# Side-chain recognition between an antibody Fv and a YebC/PmpR family regulator

The target is a YebC/PmpR family DNA-binding transcriptional regulator from Carnobacteriaceae, possibly a single domain of it.

Target sequence: MEIALLLEITDFQQAVVYSPQTKKDYSVELTADQAELYQSMLESIENDEDVYVHFDKENMQLTYLDSE

The site lies mostly on strands and loops. It combines nonpolar and aromatic side chains (Ile3, Leu5, Leu7, Tyr18, Tyr52), a stretch from Pro20 to Asp25 that includes the basic Lys23, and an acidic loop bearing Asp48, Glu49 and Asp50.

Starting Fv: VH: EVQLVESGGGLVQPGGSLRLSCAASGFTLDGNYMNWVRQAPGKGLEWVGEIFNLYGDETTHYAESVKGRFTISRDDSKNSLYLQMNSLKTEDTAVYYCARELVPTPGPYTDDERKEPWGQGTTVTVSS VL: DIVMTQTPLSLSVTPGQPASISCKSSQSRNPRLSRRLFNWVLQKPGQSPQRLIYEASNRDSGVPDRFSGSGSGTDFTLKISRVEAEDVGVYYCMQTSAPHTFGQGTKLEIK

Backbone model:
Amino acid sequence: MEIALLLEITDFQQAVVYSPQTKKDYSVELTADQAELYQSMLESIENDEDVYVHFDKENMQLTYLDSE
Amino acid sequence: EVQLVESGGGLVQPGGSLRLSCAASGFTLDGNYMNWVRQAPGKGLEWVGEIFNLYGDETTHYAESVKGRFTISRDDSKNSLYLQMNSLKTEDTAVYYCARELVPTPGPYTDDERKEPWGQGTTVTVSS
Amino acid sequence: DIVMTQTPLSLSVTPGQPASISCKSSQSRNPRLSRRLFNWVLQKPGQSPQRLIYEASNRDSGVPDRFSGSGSGTDFTLKISRVEAEDVGVYYCMQTSAPHTFGQGTKLEIK
């Protein structure tokens, strides 16, 4: 489990993320709920703000941790 | 205090070998990229290579000019980074620096957590 | 390899006057990523290098606010609003994808 930078969401509900640990880009398939959530986050940020996501590289999916 | 100290430089003949050390204090190597950068006399900075290690997963990258001749390793029990240099050439003559490269995580950082120190350097001279 | 090209390579400035250093990369990455992987480093005379600006525009701890960085994509700029004697040294741009690459450096001197 690692933190990755969300770069973009493509037309087919895929996220492109950058892993600072591996220094590689990954294309990760999103659920419809994830695509809606992360698209909204990308649209709401301005200037040089970033969106970080929890990335499970072993299973190639974005995950939620229930934390505050 | 976050600090890096290089050692092990010296005079060596072409074809020889030398091992440099970089002792870290104020942070643990685990979860950081550690870099070697060199500077030939009167020249600019040149990246040599890097190592990342977390939970036994190791990633290394090397500049093409040193690939196959130099090996980066670390010893967590000594909180130290190493550069093994083999088949040395006169063009390897330089001051060698180690440097911390943070792997970013979200959230607030303390000043120490944000620091990317460079060591003072250790000089390697490859000459007949 | 990504080539980083700095201009000018040498700069002589009267104290109190502004200075500007340009750095161009040979390749463009995603704008968010190119900015995050871009730094400015200063090497003062007789010293080891030290990071000055990270992620293109953020000043490191202890760096005066007369230093500012900007840019994205392939074009980056470092500005010093009023040069002081302590600013002398060699300024390098760099990018931190593998392999890391540095610009050739810009030597700043006081006139």
């Amino acid at each position: 489990m690692e933190i990755a930078l969300l770069l973009e969401i493509t037309d087919f509900q895929q996220a492109v993320v950058y892993s600072p640990q591996t220094k590689k880009d990954y294309s990760v398939e999103l659920t419809a709920d994830q695509a809606e959530l992360y698209q909204s986050m990308l649209e709401s940020i301005e200037n040089d703000e970033d969106v970080y996501v929890h990335f499970d590289k072993e299973n190639m999916q974005l995950t939620y941790l229930d934390s505050e | 205090e976050v600090q890096l100290v290089e050692s092990g430089g010296g005079l060596v003949q072409p074809g020889g070998s030398l091992r440099l050390s970089c002792a870290a204090s104020g942070f643990t190597l685990d979860g950081n990229y550690m870099n070697w950068v060199r500077q030939a006399p009167g020249k600019g900075l040149e990246w040599v290579g890097e190592i990342f290690n977390l939970y036994g997963d190791e990633t290394t990258h090397y500049a093409e000019s040193v690939k196959g001749r130099f090996t980066i390793s670390r010893d967590d029990s000594k909180n130290s980074l190493y550069l093994q240099m083999n088949s040395l050439k006169t063009e390897d003559t330089a001051v060698y620096y180690c440097a911390r490269e943070l792997v970013p995580t979200p959230g607030p950082y303390t000043d120490d957590e944000r620091k990317e120190p460079w060591g003072q350097g250790t000089t390697v001279t490859v000459s007949s | 390899d990504i080539v980083m090209t700095q201009t000018p390579l040498s700069l002589s400035v009267t104290p109190g006057q502004p200075a500007s250093i340009s750095c161009k990369s040979s390749q463009s990455r995603n704008p968010r990523l190119s900015r995050r992987l871009f730094n400015w480093v200063l090497q003062k005379p007789g010293q080891s290098p030290q990071r000055l600006i990270y992620e293109a525009s953020n000043r490191d701890s202890g760096v005066p606010d007369r230093f500012s960085g900007s840019g994205s994509g392939t074009d980056f700029t470092l500005k010093i609003s009023r040069v002081e004697a302590e600013d002398v040294g060699v300024y390098y741009c760099m990018q931190t994808s593998a392999p890391h690459t540095f610009g050739q450096g810009t030597k700043l001197e006081i006139k």

Numbering is sequential along each chain. Binder residues are marked VH or VL, and unmarked residues belong to the target. Every structure and outcome here is computed, and none is measured. Each variant is made from, and compared with, the best design so far, called the reference.

## 1. VH Tyr33→Pro/VL Leu33→Lys

In the starting design, VH Tyr33 hydrogen-bonds to the Gln21 backbone and rests against Gln21 and Lys23, while VL Leu33 lies on Leu7 and Tyr18. Taken together, these edits are predicted to hurt binding severely.

The complex cannot be modelled reliably. Proline may distort CDR-H1, or lysine may bring charge onto a nonpolar surface, but their effects cannot be separated.

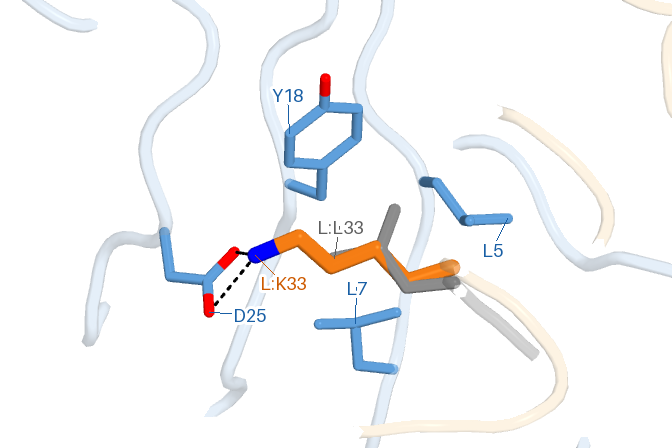
VL Leu33→Lys near target Leu5, Leu7, Tyr18 and Asp25, with the old side chain gray, the new one orange and target residues blue. Throughout, dashed lines are the polar contacts of just the one model drawn; the discussion ignores those that don't recur across predictions.

## 2. VH Tyr33→Ala

Alanine removes the CDR-H1 ring that meets Gln21 and Lys23. The change seems to do almost nothing to predicted binding, and the reference stands.

VH Ala33 has no stable partner, and contacts between VH Val103 and Gln21 and between VL Arg35 and Asp48 lapse. However, VH Phe52 now reaches Lys23, and VH Leu54 touches Pro20 and hydrogen-bonds through its backbone to Gln21. CDR-H2 appears to compensate.

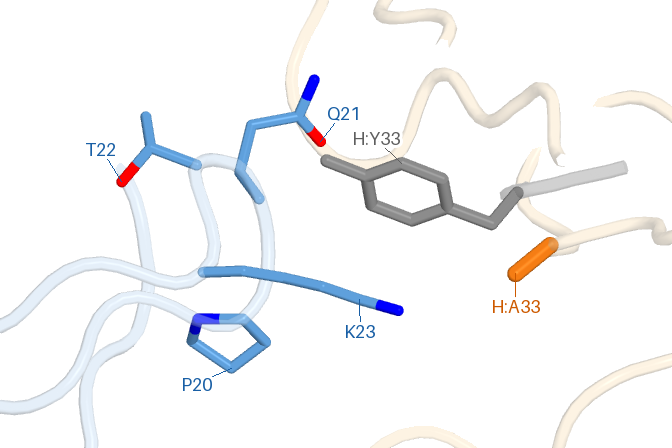
VH Tyr33→Ala beside target Pro20, Gln21, Thr22 and Lys23.

## 3. VH Pro106→Val/VL Leu33→Tyr

VH Pro106, in CDR-H3, sits against Ile3, and VL Leu33, in CDR-L1, covers Leu7 and Tyr18. The takeaway for this pair is that predicted binding deteriorates, so neither edit is kept.

Both new residues retain those partners, and VH Glu50 adds packing against Lys23. The contacts do not explain the decline.

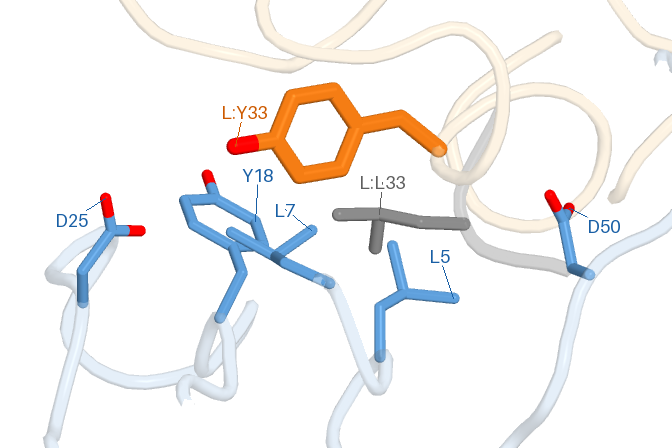
VL Leu33→Tyr near target Leu5, Leu7, Tyr18, Asp25 and Asp50, with the old binder laid onto the new pose.

## 4. VL Ser97→Trp

VL Ser97, in CDR-L3, makes no lasting contact with the target. With tryptophan there, the computed affinity is higher than that of the reference, and this variant takes its place.

The backbone of VL Trp97 hydrogen-bonds to Tyr18, and that of VH Thr105 to Tyr52. Meanwhile VH Val103 leaves Gln21, and VL His100 loses its hydrogen bond to Lys23. Since the new bonds use the binder's main chain, the indole may help indirectly, by altering how the loops settle.

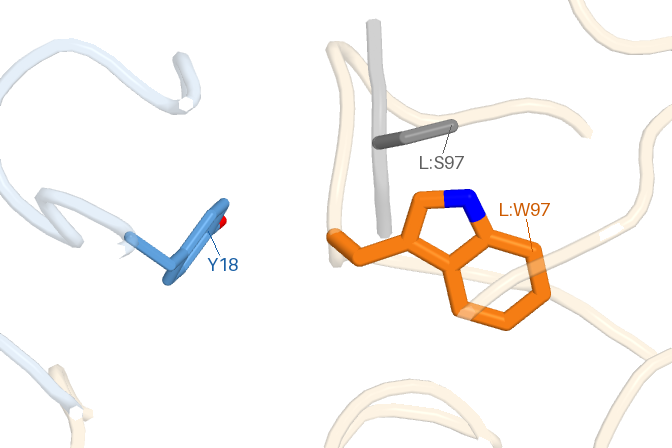
VL Ser97→Trp beside target Tyr18.

## 5. VL Leu33→Tyr

Tyrosine again replaces the leucine lying on Leu7 and Tyr18, now as the only edit. Following this change, modelled binding is sharply reduced, and leucine stays.

The ring touches Leu5 as well as Leu7 and Tyr18, so wider contact need not mean better fit. A flat, bulky phenol probably matches this surface less well than a branched aliphatic group.

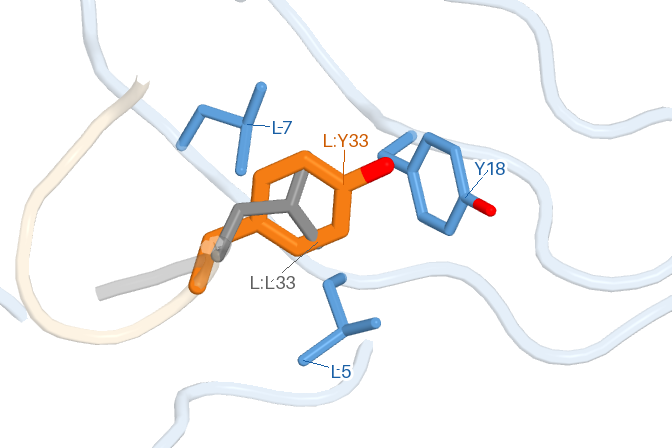
VL Leu33→Tyr among target Leu5, Leu7 and Tyr18.

## 6. VL Trp97→Phe

VL Trp97 engages Tyr18 through a backbone hydrogen bond. If the binder is given phenylalanine instead, it is expected to bind about equally well, and the reference keeps tryptophan.

VL Phe97 trades that bond for packing against Tyr18. VH His61 and VL Ala98 settle against Lys23, and VL Arg32 forms a salt bridge with Asp50. Either aromatic residue seems to serve, through somewhat different contacts.

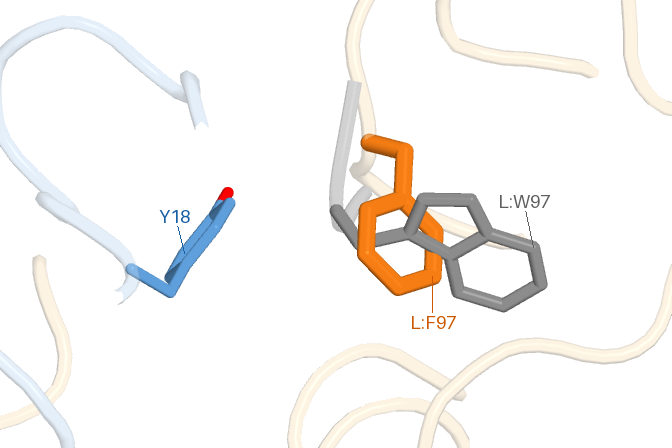
VL Trp97→Phe beside target Tyr18.

## 7. VL Leu33→Ser

A small polar residue takes the place of the leucine against Leu7 and Tyr18. This edit is predicted to hurt binding greatly and is dropped.

No dependable arrangement of the complex emerges. Serine presumably offers too little nonpolar surface to cover this patch.

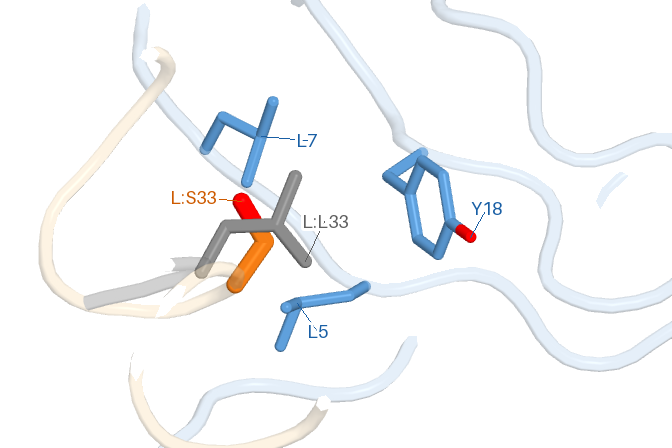
VL Leu33→Ser near target Leu5, Leu7 and Tyr18.

## 8. VL Arg36→Asn

VL Arg36, in CDR-L1, forms a salt bridge with Asp50 of the acidic loop. The change to asparagine seems to hurt predicted binding, and the reference stands.

VL Asn36 finds no consistent partner. Losing the link to Asp50 with nothing in return is the likely cost.

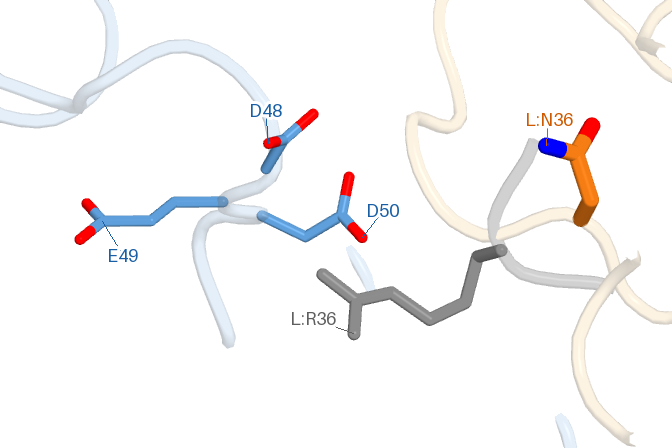
VL Arg36→Asn near target Asp48, Glu49 and Asp50.

## 9. VL Arg36→Ser

Serine likewise removes the charge that pairs with Asp50. The takeaway here is that computed binding holds roughly steady, leaving the reference unchanged.

VL Ser36 hydrogen-bonds to Asp50. Set beside asparagine, this suggests that a neutral residue can suffice, provided that it still engages the carboxylate.

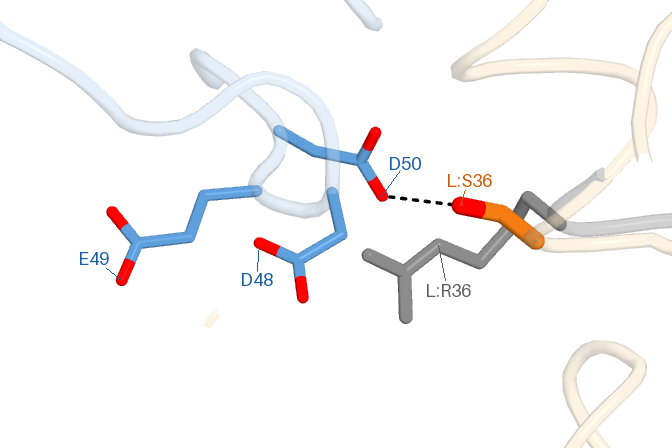
VL Arg36→Ser near target Asp48, Glu49 and Asp50.

## 10. VL Ala98→Tyr

VL Ala98, in CDR-L3, only grazes Tyr18 and Lys23. The tyrosine variant's predicted affinity is far lower than that of the reference, so alanine remains.

The binder's placement is too uncertain to assign contacts. There may simply be no room for a large ring here.

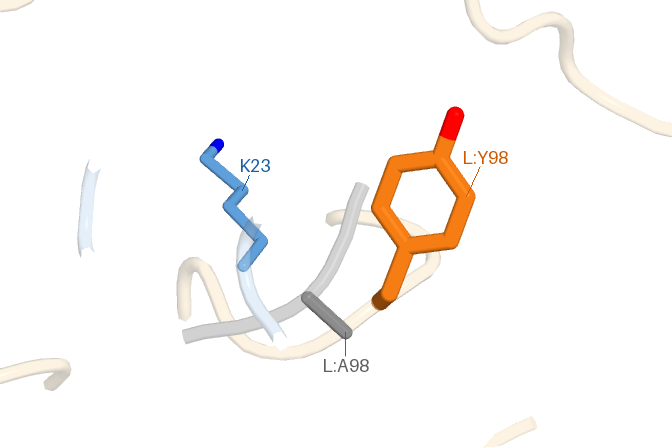
VL Ala98→Tyr beside target Lys23.

## 11. VL Arg36→Lys

This edit exchanges the guanidinium group paired with Asp50 for an ammonium group on a shorter side chain. Following the exchange, modelled binding is enhanced, and the variant becomes the reference.

VL Lys36 preserves the salt bridge and also nestles against Asp50. Lysine plausibly supplies the same charge with a closer fit to the loop.

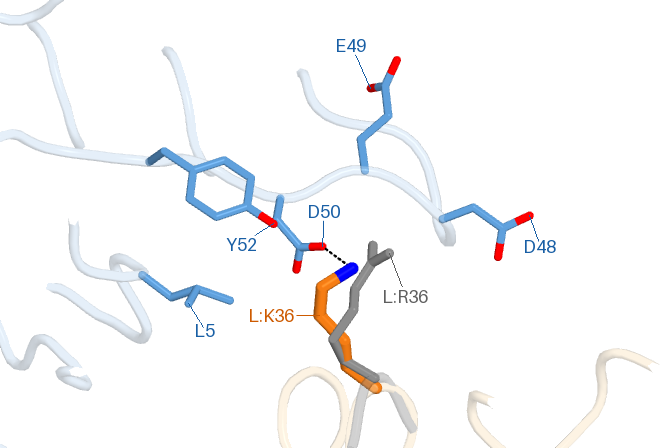
VL Arg36→Lys near target Leu5, Asp48, Glu49, Asp50 and Tyr52.

## 12. VH Pro106→Ala/VL Ala98→Pro

In the reference, VH Pro106 rests on Ile3 and Tyr52, while VL Ala98 brushes Tyr18 and Lys23. Given both edits, the binder is expected to bind worse, and neither is retained.

VH Ala106 scarcely reaches Ile3, and the backbone hydrogen bonds from VH Thr105 to Tyr52 and from VL Trp97 to Tyr18 disappear. VH Tyr33 loses its bond to the Pro20 backbone but gains packing with Gln21. VL Pro98 leans on Lys23, to which VL His100 now hydrogen-bonds. The losses apparently outweigh the gains, though either edit could be responsible.

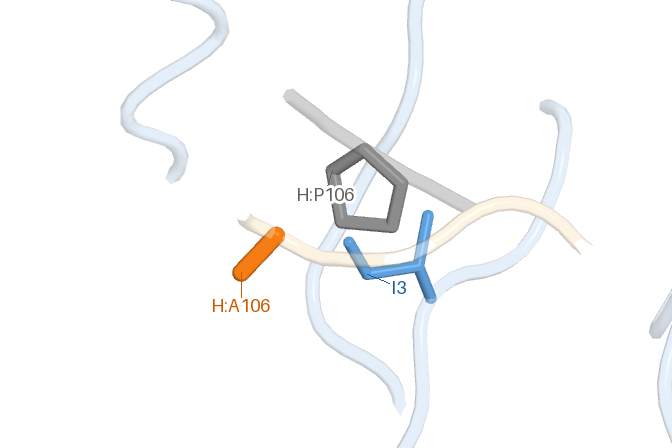
VH Pro106→Ala beside target Ile3, with the old binder laid onto the new pose.

## 13. VH Phe52→Tyr

This edit adds a hydroxyl to the CDR-H2 ring that lies against Gln21. It makes no appreciable difference to predicted binding, and phenylalanine stays.

VH Tyr52 keeps the same contact. The shared ring probably does the work, with little contribution from the hydroxyl.

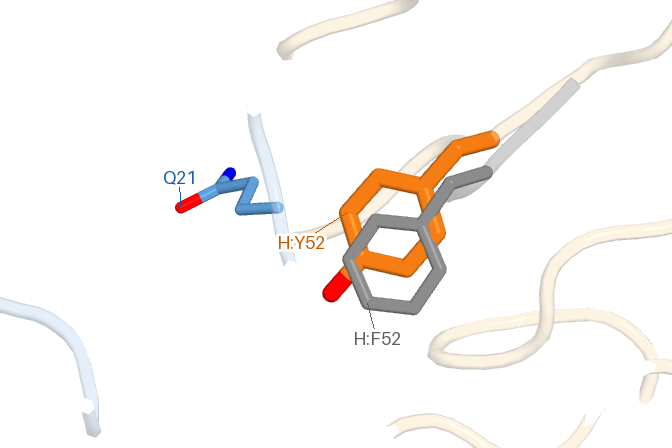
VH Phe52→Tyr beside target Gln21.

## 14. VH Glu50→Ile

VH Glu50, in CDR-H2, forms a salt bridge with Lys23. The change to isoleucine appears to hurt computed binding and is not carried forward.

VH Ile50 touches Lys23 but cannot balance its charge. VH Tyr33 loses its bond to the Gln21 backbone, VH Val103 leaves Pro20, and the salt bridge between VL Arg29 and Asp25 breaks. New contacts from VH Phe52 to Lys23, VH Leu54 to Gln21 and VH Tyr55 to Glu2 seem a poor substitute for charge pairing.

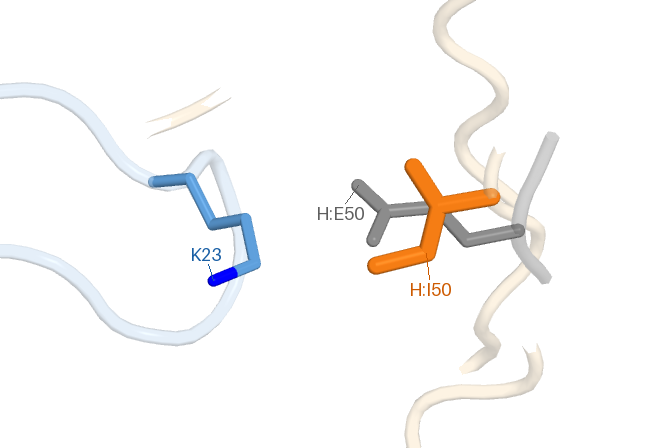
VH Glu50→Ile beside target Lys23.

## 15. VH Tyr33→Trp/VL His100→Ile

Here VH Tyr33 hydrogen-bonds to the backbones of Pro20 and Gln21 and rests on Lys23, which VL His100 of CDR-L3 only skims. The variant's predicted affinity is higher than that of the reference, and both edits are adopted.

VH Trp33 keeps the bond to Pro20 and spreads across Gln21 and Lys23, while VL Ile100 has no persistent target contact. The broader indole may fit this stretch better, or isoleucine may help from within the Fv. Neither edit can be credited alone.

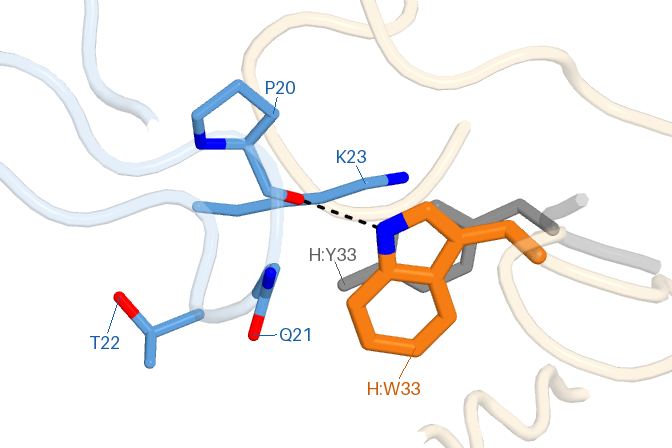
VH Tyr33→Trp beside target Pro20, Gln21, Thr22 and Lys23.

## 16. VH Phe52→Asp/VL Leu33→Val

VH Phe52 lies against Gln21, and VL Leu33 against Leu7 and Tyr18. Following these edits, modelled binding is greatly reduced, and the reference stands.

VH Asp52 hardly meets Gln21, although VL Val33 keeps leucine's partners. VH Pro104 leaves Leu5. VL Arg32 abandons Ile45 and the Leu7 backbone for the Glu49 backbone, and both it and VL Arg35 form salt bridges with Asp50. These ion pairs apparently cannot repay the lost packing, but each edit's share is unknown.

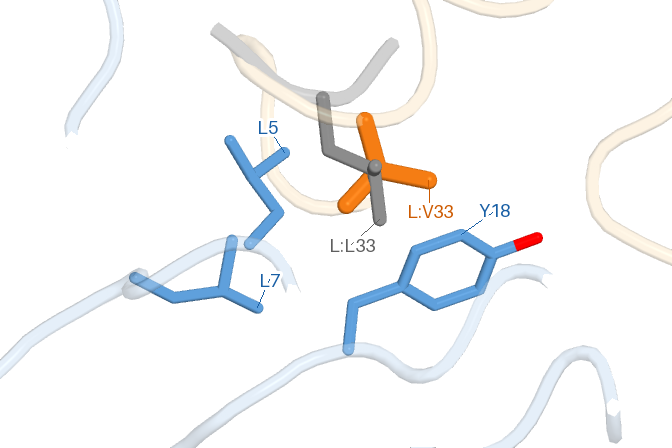
VL Leu33→Val among target Leu5, Leu7 and Tyr18.

## The final design

The best design overall is variant 15, which is predicted to bind far better than the start and has a confidently modelled interface. It carries VH Tyr33→Trp/VL Arg36→Lys/VL Ser97→Trp/VL His100→Ile.

Final Fv: VH: EVQLVESGGGLVQPGGSLRLSCAASGFTLDGNWMNWVRQAPGKGLEWVGEIFNLYGDETTHYAESVKGRFTISRDDSKNSLYLQMNSLKTEDTAVYYCARELVPTPGPYTDDERKEPWGQGTTVTVSS VL: DIVMTQTPLSLSVTPGQPASISCKSSQSRNPRLSRKLFNWVLQKPGQSPQRLIYEASNRDSGVPDRFSGSGSGTDFTLKISRVEAEDVGVYYCMQTWAPITFGQGTKLEIK

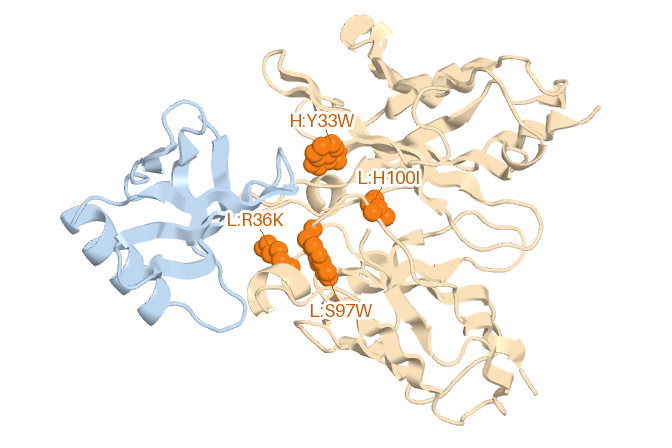
The whole final complex, with the target pale blue, the binder pale orange and side chains that differ from the start as orange spheres.

## What this target wants from a binder

On Leu7 and Tyr18, the predictions favor leucine at VL 33, apparently for both its shape and its nonpolar character. Nearby, they favor tryptophan or phenylalanine at VL 97 and a small alanine at VL 98.

Around Lys23, they favor an acid at VH 50, with VH Glu101 also forming a salt bridge. Opposite Asp50, lysine is the best residue tried at VL 36, ahead of arginine and serine.

Along Pro20 and Gln21, the preferred combination is tryptophan at VH 33, accompanied by isoleucine at VL 100, with phenylalanine or tyrosine at VH 52. Proline at VH 106, on Ile3 and Tyr52, seems worth keeping, although its replacements appear only in paired edits.

The predictions argue against tyrosine or serine at VL 33, a bulky ring at VL 98, a nonpolar replacement for VH Glu50, and a residue at VL 36 that lets go of Asp50.